# Helices Against a Tyrosine-Rich Surface: A Minibinder for a Small Phosphatase

## The starting pose

The starting design was a 94-residue helical minibinder, modelled against low molecular weight phosphotyrosine protein phosphatase, an enzyme that removes phosphate from phosphorylated tyrosines. Every structure and every verdict on binding given here was computed; none was measured at the bench.

Target sequence: MAEVGSKSVLFVCLGNICRSPIAEAVFRKLVTDENVSDNWRIDSAATSTYEVGNPPDYRGQNCMKKHGIHMQHIARQITREDFATFDYILCMDESNLRDLNRKSNQVKNCKAKIELLGSYDPQKQLIIEDPYYGNDSDFEVVYQQCLRCCKAFLEKTH

Starting design: SRRRRSRRRARRLLEEVLRRIERYQRRNDLSREDQRALDEIIERLRKGYRKREGRMSLREMVRLALHAIAEFEQSVSPRTRRFLDELADFVLRQ

Here is the predicted structure of the unmutated complex.
């Protein structure tokens, strides 16, 4: 049964192992802390296929453990149904955005607003850089960006 | 040992992937965008491998290569995208 007044958000990055699982976990914690989790459908996905079936990068897992945030996810690729069923698709960088726009043009009933997650950042750090080639400090930067953006997104959408 | 064999295979995979990219660059009249994307893939592969200080397993090398290819696949012409798809297929079979 669909929940009355419910909203939906899909976080997207290249591989769904470094950035989008962090955004998903952070947002899930925020809505849980605000007692509005029942109002939200929350997930994450990849634009590519190479990490499908894998858990998040261990560096991201360590980062989330350090901040006391539960993160459990298995990478999956975005589907045609995602464009038709999510209210918001929030991605990490310009390459994600280009890919998503191309994919959405192939879907007849794209419901989703496709945006950069960073567009919500009060600090105006628009791009959430891919930390794959980096170290633990790059994952911390991603976490802090996701926290600011997700908080602002939640405030703007309720 | 199994670890040493995996590390040797990882190094060989890196070398073969680099060889294929460089051959493609030599044998084709590529746009600046395609050339830049391929150079970036090369740099990502070398940087990622060096960061592991020679201890990269075959599995890790496969994942590194697939990630680097995927990162730039949307930045290139259809012809070069086809080459990258074939390269990814080769990597997946390792």
């Amino acid at each position: 049964m669909a929940e009355v007044g419910s909203k939906s958000v899909l976080f997207v990055c290249l591989g769904n192992i470094c950035r989008s699982p962090i955004a998903e976990a952070v947002f899930r914690k925020l809505v849980t802390d605000e007692n509005v989790s029942d109002n939200w459908r929350i997930d994450s996905a990849a634009t590519s296929t190479y990490e499908v079936g894998n858990p998040p990068d261990y560096r991201g897992q360590n980062c989330m453990k350090k901040h006391g945030i539960h993160m459990q996810h298995i990478a999956r690729q975005i589907t045609r149904e995602d464009f038709a069923t999510f209210d918001y698709i929030l991605c990490m960088d310009e390459s994600n955005l280009r890919d998503l726009n191309r994919k959405s043009n192939q879907v007849k009933n794209c419901k989703a607003k496709i945006e950069l997650l960073g567009s919500y950042d009060p600090q105006k750090q628009l791009i959430i850089e891919d930390p794959y080639y980096g170290n633990d400090s790059d994952f911390e930067v991603v976490y802090q960006q996701c926290l600011r953006c997700c908080k602002a997104f939640l405030e703007k959408t309720h | 040992s199994r670890r040493r064999r995996s590390r040797r295979r990882a190094r060989r995979l890196l070398e073969e992937v680099l060889r294929r990219i460089e051959r493609y660059q030599r044998r084709n009249d590529l746009s600046r965008e395609d050339q830049r994307a391929l150079d970036e893939i090369i740099e990502r592969l070398r940087k990622g491998y060096r960061k592991r200080e020679g201890r990269m397993s075959l599995r890790e090398m496969v994942r590194l290569a697939l990630h680097a290819i995927a990162e730039f696949e949307q930045s290139v012409s259809p012809r070069t995208r086809r080459f990258l798809d074939e390269l990814a297929d080769f990597v997946l079979r390792q």

The binder sat with helices 2 and 3 against the target. Helix 2 reached the target's Tyr133 and Gly134, while helix 3 ran past Leu14, Tyr50, Glu51, Asp130 and Tyr132. The loop after helix 3 lay near Asp99 and Arg102. Below, each mutant is compared with the parent, the best design up to that point.

## Helices 2 and 3 around Tyr50 and Tyr133

The first mutant carried R44D/R63F. In the parent, the binder's Arg44 on helix 2 packed against the target's Tyr133, and Arg63 on helix 3 formed a salt bridge with the target's Glu51. It would seem that R44D/R63F leaves predicted affinity for the target far lower. The model gave no reliable placement for either new side chain. Phenylalanine has no charge to offer Glu51, which may be part of the reason, though the two swaps cannot be separated.

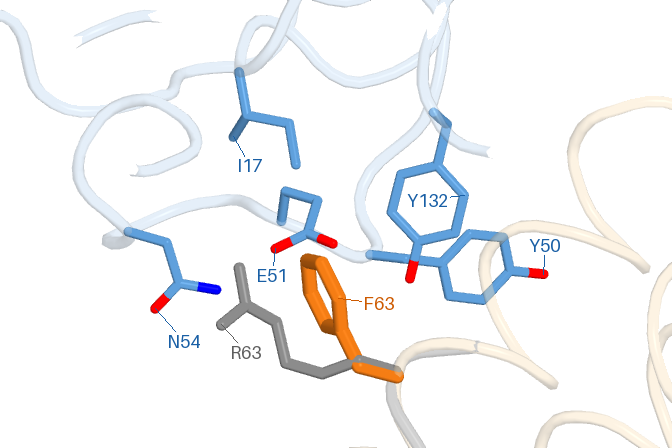
The R63F swap laid onto the parent's pose, with the old side chain in gray, the new one in orange and the target's Ile17, Tyr50, Glu51, Asn54 and Tyr132 in blue. The close-ups each come from a single predicted structure, whose polar contacts are dashed; the text follows the consensus of the predictions, so the two can differ.

The next mutant was K51Y/L66D. Lys51, on helix 2, had hydrogen-bonded to the backbone of the target's Gly134 while lying close to the like-charged Arg59; Leu66, on helix 3, had packed on Tyr50. Tried K51Y/L66D; binding to the target drops sharply, per model. The pose was too uncertain to read new contacts from. A charged aspartate is probably a poor substitute for leucine beside an aromatic ring, but the share owed to K51Y is unknown.

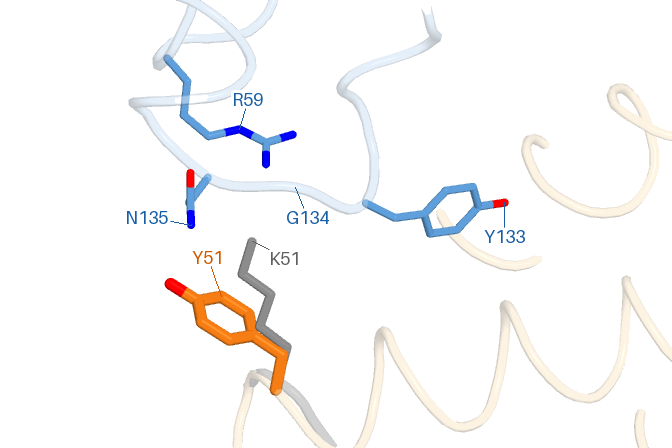
The K51Y swap laid onto the parent's pose, near the target's Arg59, Tyr133, Gly134 and Asn135.

L66F/A70F followed, placing two aromatic rings on helix 3. Leu66 had packed on the target's Tyr50, and Ala70 on both Leu14 and Tyr50. In silico, L66F/A70F should lower affinity for the target. Both phenylalanines packed on Tyr50, but the contact with Leu14 was gone, even as the binder's Lys47 newly met Tyr133. One or both rings may simply have been too large for the space.

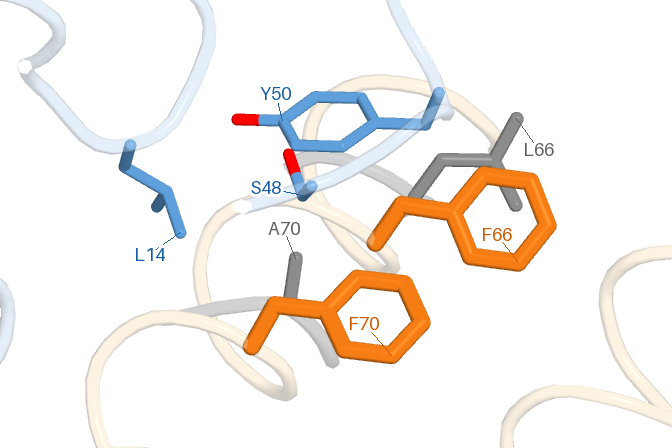
The L66F and A70F swaps beside the target's Leu14, Ser48 and Tyr50.

The mutant R63P/E71D/Q74R changed three positions. Arg63 held its salt bridge to the target's Glu51; Glu71, also on helix 3, hydrogen-bonded to Tyr133 despite lying near the like-charged Asp130; Gln74, in the loop beyond, packed on Asp99 and hydrogen-bonded to Arg102. Introducing R63P/E71D/Q74R into the binder greatly lowers its predicted affinity for the target. No dependable contacts emerged. Proline tends to disrupt helices, a plausible cause, but any of the three could have contributed.

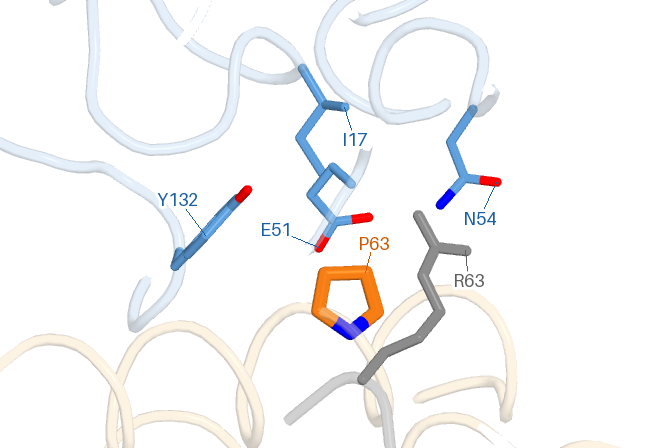
The R63P swap near the target's Ile17, Glu51, Asn54 and Tyr132.

## Around Arg59, Gly134 and Glu51

K51Q/R63Q put a glutamine at each of two basic positions: Lys51, bonded to the backbone of the target's Gly134 near Arg59, and Arg63, paired with Glu51. It would seem that K51Q/R63Q leaves predicted affinity for the target lower. Gln51 packed on Gly134 and hydrogen-bonded to Asn135, whereas Gln63 made only glancing contact with Glu51, Asn54 and Tyr132. The binder's Lys47, Leu64 and Ala68 gained tyrosine contacts. Loss of the salt bridge is the likelier culprit, though this pair cannot prove it.

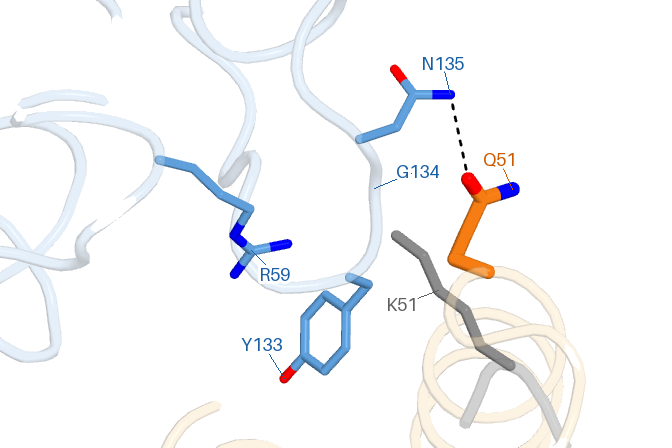
The K51Q swap near the target's Arg59, Tyr133, Gly134 and Asn135.

E71V was a single swap on helix 3, replacing the glutamate that hydrogen-bonded to the target's Tyr133 and sat near Asp130. Tried E71V; binding to the target falls a long way, per model. The new valine could not be placed with confidence. It removed an unfavorable charge near Asp130, but also the polar group that could bond to Tyr133, and the latter may have mattered more.

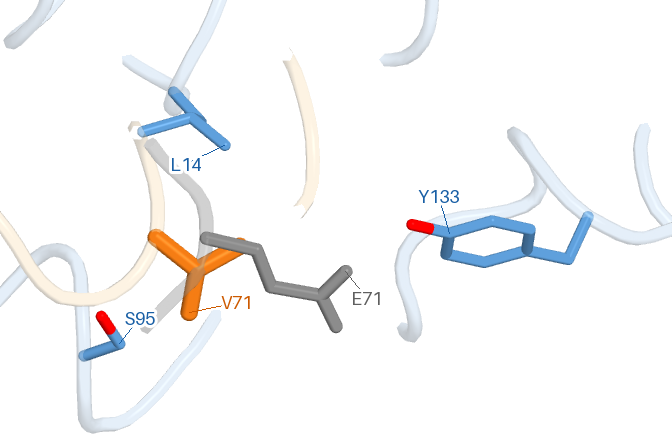
The E71V swap near the target's Leu14, Ser95 and Tyr133.

R63A/L64M altered neighbors on helix 3: Arg63, the partner of the target's Glu51, and Leu64, which packed on Tyr133. In silico, R63A/L64M should lower affinity for the target. Met64 covered both Tyr132 and Tyr133, and its backbone hydrogen-bonded to Tyr132, but Ala63 only grazed Tyr132. Lys51 also lost its bond to Gly134. The missing salt bridge may have outweighed the added packing.

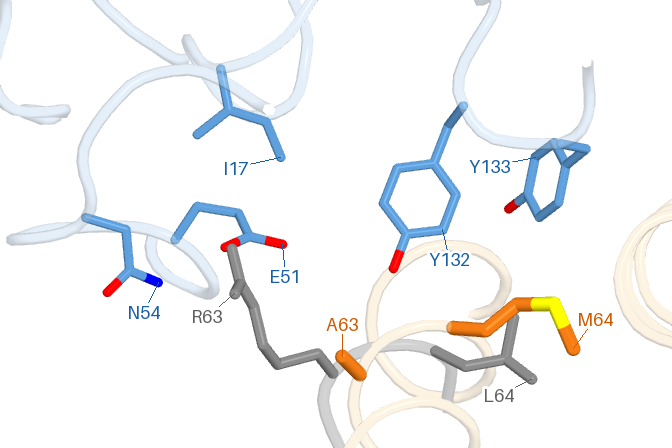
The R63A and L64M swaps near the target's Ile17, Glu51, Asn54, Tyr132 and Tyr133.

K51N returned to helix 2 alone, exchanging the lysine that bonded to Gly134's backbone, close to the target's Arg59, for asparagine. Introducing K51N into the binder raises its predicted affinity for the target. Asn51 hydrogen-bonded to the backbone of Tyr133 and packed on Gly134; Lys47 now touched Tyr133 and Leu64 reached Tyr132, while Gln74 no longer packed on Asp99. The benefit may come from an uncharged side chain that still hydrogen-bonds, although the binder's Arg52 now lay near Arg59. K51N was carried forward into the new parent.

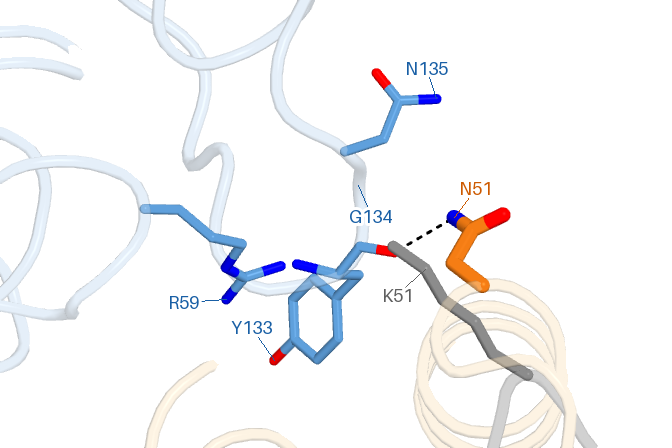
The K51N swap near the target's Arg59, Tyr133, Gly134 and Asn135.

## The tyrosine pair and the edge of helix 4

The mutant R52K/L64W/A88V touched three helices. In the parent, Arg52 lay near the like-charged Arg59 of the target, Leu64 packed on Tyr132 and Tyr133, and Ala88 on helix 4 only skimmed Tyr50. It would seem that R52K/L64W/A88V leaves predicted affinity for the target much lower. None of the three new side chains had a trustworthy position. Tryptophan's bulk at position 64 is one possible cause among three swaps.

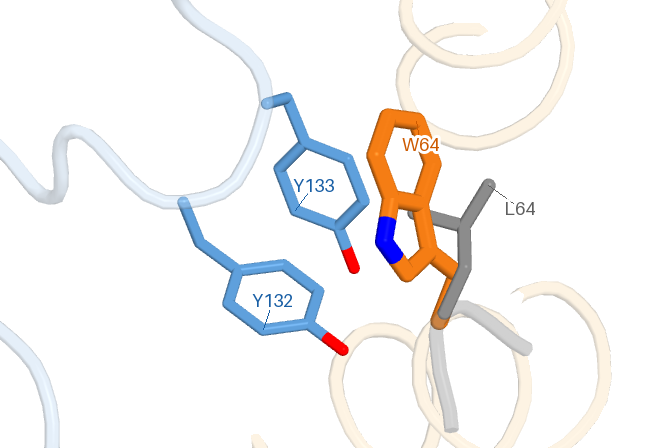
The L64W swap beside the target's Tyr132 and Tyr133.

H67I replaced a histidine in the middle of helix 3 that packed on the target's Leu14, Tyr132 and Tyr133 and hydrogen-bonded to Asp130. Tried H67I; binding to the target plunges, per model. The complex was not confidently predicted. Isoleucine can pack but cannot hydrogen-bond to Asp130 through its side chain, which probably left that acid unsatisfied.

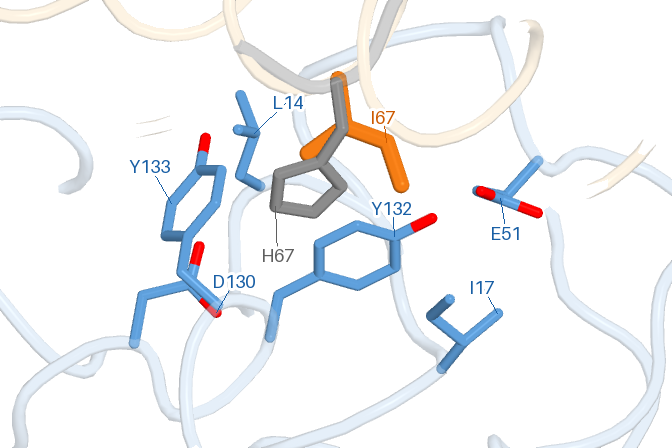
The H67I swap laid onto the parent's pose, among the target's Leu14, Ile17, Glu51, Asp130, Tyr132 and Tyr133.

K47Q/A88W paired helix 2 with helix 4. Lys47 had packed on the target's Tyr133, and Ala88 had lightly brushed Tyr50. In silico, K47Q/A88W should lower affinity for the target by a wide margin. Neither replacement settled into a credible pose. Tryptophan is far larger than alanine and may have crowded the Tyr50 side, but K47Q could also have done harm.

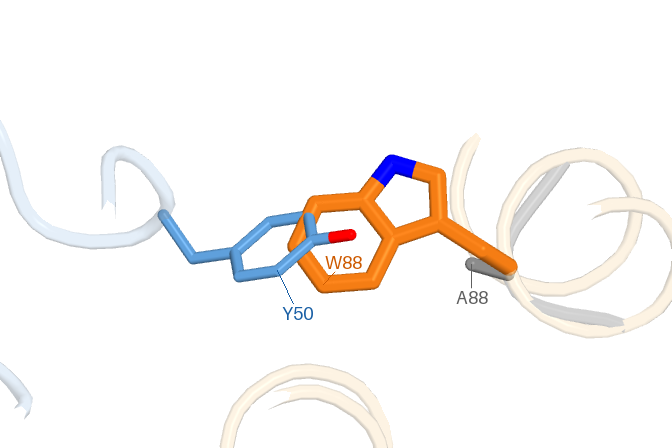
The A88W swap laid onto the parent's pose, near the target's Tyr50.

## The connecting loops near Asp99 and Arg102

R55E reversed a charge in the loop after helix 2, where Arg55 had no lasting contact with the target. Introducing R55E into the binder keeps its predicted affinity for the target about the same. Glu55 made no lasting contact either, which fits a position outside the interface. The swap was not kept.

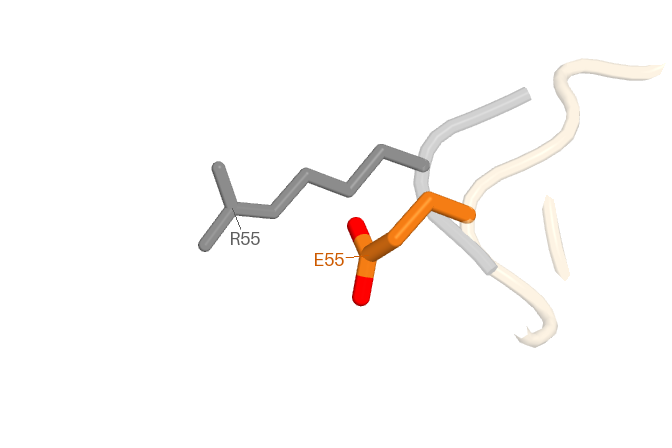
The R55E swap, with no target residue close enough to be drawn.

R44K/F72Y/Q74N combined three modest changes. Arg44 packed on the target's Tyr133, Phe72 near the end of helix 3 had no steady contact, and Gln74 hydrogen-bonded to Arg102. It would seem that R44K/F72Y/Q74N leaves predicted affinity for the target higher. Lys44 kept the packing on Tyr133, Tyr72 still touched nothing steadily, and Asn74 lay only loosely near Arg98, Asp99 and Arg102, while the binder's Ser75 gained a hydrogen bond to Arg98. These contacts do not clearly explain the gain, nor show which swap produced it. All three joined the new parent.

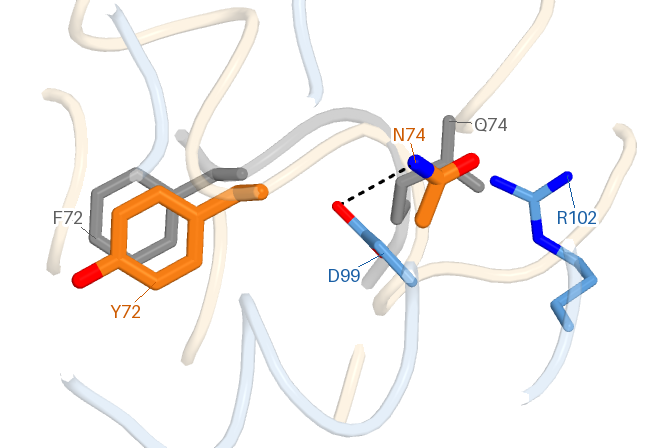
The F72Y and Q74N swaps near the target's Asp99 and Arg102.

## Leu14, Ser95 and Asp130 beneath helix 3

E71F revisited Glu71, which in this parent packed on the target's Leu14, hydrogen-bonded to Tyr133, and bonded through its own backbone to Ser95, all while near the acidic Asp93 and Asp130. Tried E71F; binding to the target drops steeply, per model. Phe71 packed on Leu14, Asp93 and Ser95 and kept the backbone bond, but the bond to Tyr133 vanished, as did Ser75's to Arg98. As with valine, a side chain unable to hydrogen-bond seems ill suited here.

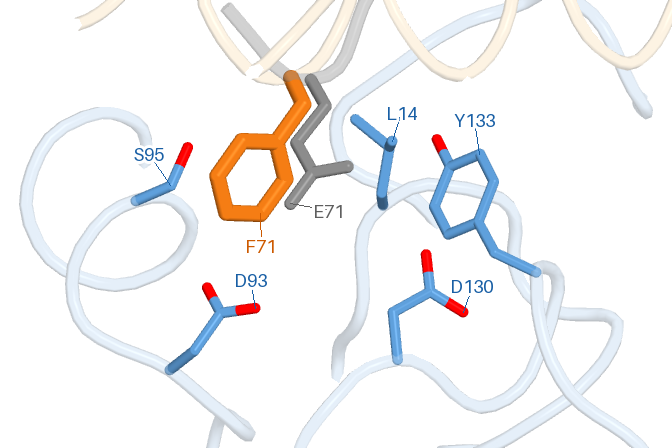
The E71F swap among the target's Leu14, Asp93, Ser95, Asp130 and Tyr133.

H67F kept an aromatic ring at the position where His67 packed on the target's Leu14, Tyr132 and Tyr133 and bonded to Asp130. In silico, H67F should lower affinity for the target severely. Phe67 packed on all three of those residues and on Gly15 and Glu51 besides, yet the bond to Asp130 was lost. Packing alone evidently did not suffice in the model; the polar contact was probably important.

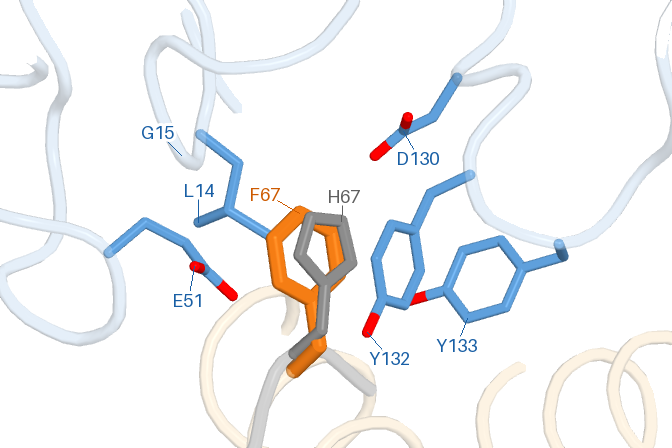
The H67F swap among the target's Leu14, Gly15, Glu51, Asp130, Tyr132 and Tyr133.

K44E/H67P/E71K altered three contact positions: Lys44, packed on the target's Tyr133; His67, bonded to Asp130; and Glu71, bonded to Tyr133 and Ser95. Introducing K44E/H67P/E71K into the binder drastically lowers its predicted affinity for the target. The model could not fix the new side chains in place. A proline within helix 3 is a likely source of trouble, but the swaps were not tested apart.

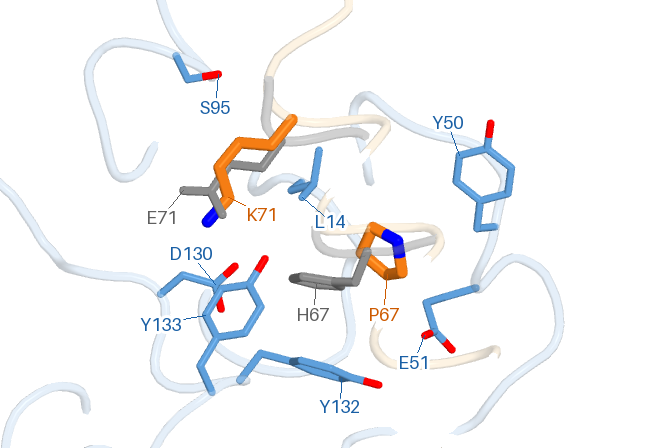
The H67P and E71K swaps laid onto the parent's pose, near the target's Leu14, Tyr50, Glu51, Ser95, Asp130, Tyr132 and Tyr133.

## The loops flanking helix 3

M56R/E73I changed one loop residue on each side of helix 3. Neither Met56 nor Glu73 had a steady contact with the target. It would seem that M56R/E73I leaves predicted affinity for the target higher. Arg56 and Ile73 made no steady contact either. Elsewhere, the binder's Arg52 gained a hydrogen bond to the backbone of Tyr132, and Ser75 lost its bond to Arg98. The contacts leave the cause open, and the pair cannot be divided. Both swaps were carried forward.

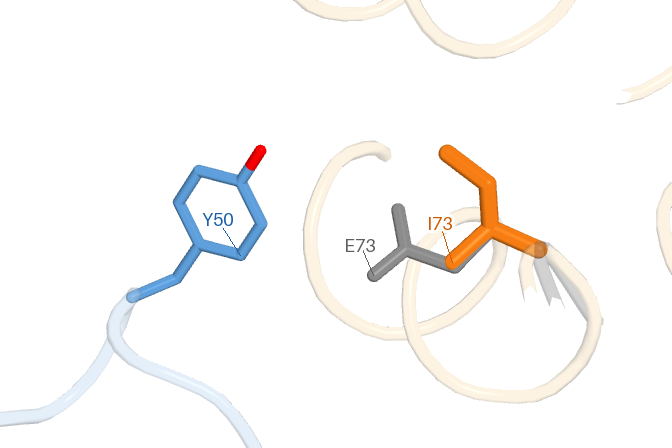
The E73I swap, with the target's Tyr50 drawn.

This last parent was the best design overall, with predicted affinity far above that of the start. It combined R44K, K51N, M56R, F72Y, E73I and Q74N.

Final design: SRRRRSRRRARRLLEEVLRRIERYQRRNDLSREDQRALDEIIEKLRKGYRNREGRRSLREMVRLALHAIAEYINSVSPRTRRFLDELADFVLRQ

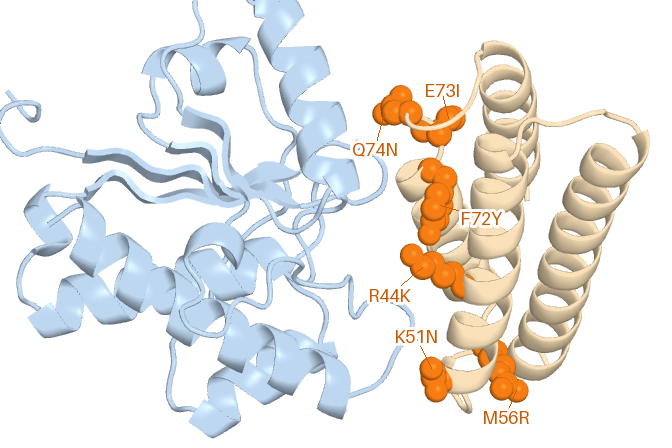
The whole final complex, with the target in pale blue, the binder in pale orange and the side chains that differ from the start as orange spheres.

## What this target wants from a binder

The predictions favor a helix 3 that pairs packing with well-placed polar groups. Position 67 wants histidine, which packs on Leu14 and the tyrosines while bonding to Asp130; isoleucine and phenylalanine each failed alone in the model. Position 71 wants glutamate, despite the acids nearby, since valine and phenylalanine alone were both predicted to be much worse.

Arginine at 63, facing Glu51, also looks worth keeping: all four replacements accompanied predicted losses, though always alongside other swaps. Leucines at 64 and 66 and a small alanine at 70 suit the tyrosine-rich surface, with the same caution, because their alternatives were never tested singly.

On helix 2, asparagine at 51 has the clearest support, having been predicted to help by itself. Position 44 tolerates lysine in place of arginine, while acidic residues there appeared only in losing combinations. The predictions advise against proline in helix 3 and bulky aromatics at 64, 70 or 88, but only tentatively, as none was isolated. Loop changes at 56, 73 and 74 and the swap at 72 came in favorable groups, without contacts that explain why; they are better treated as leads than as rules.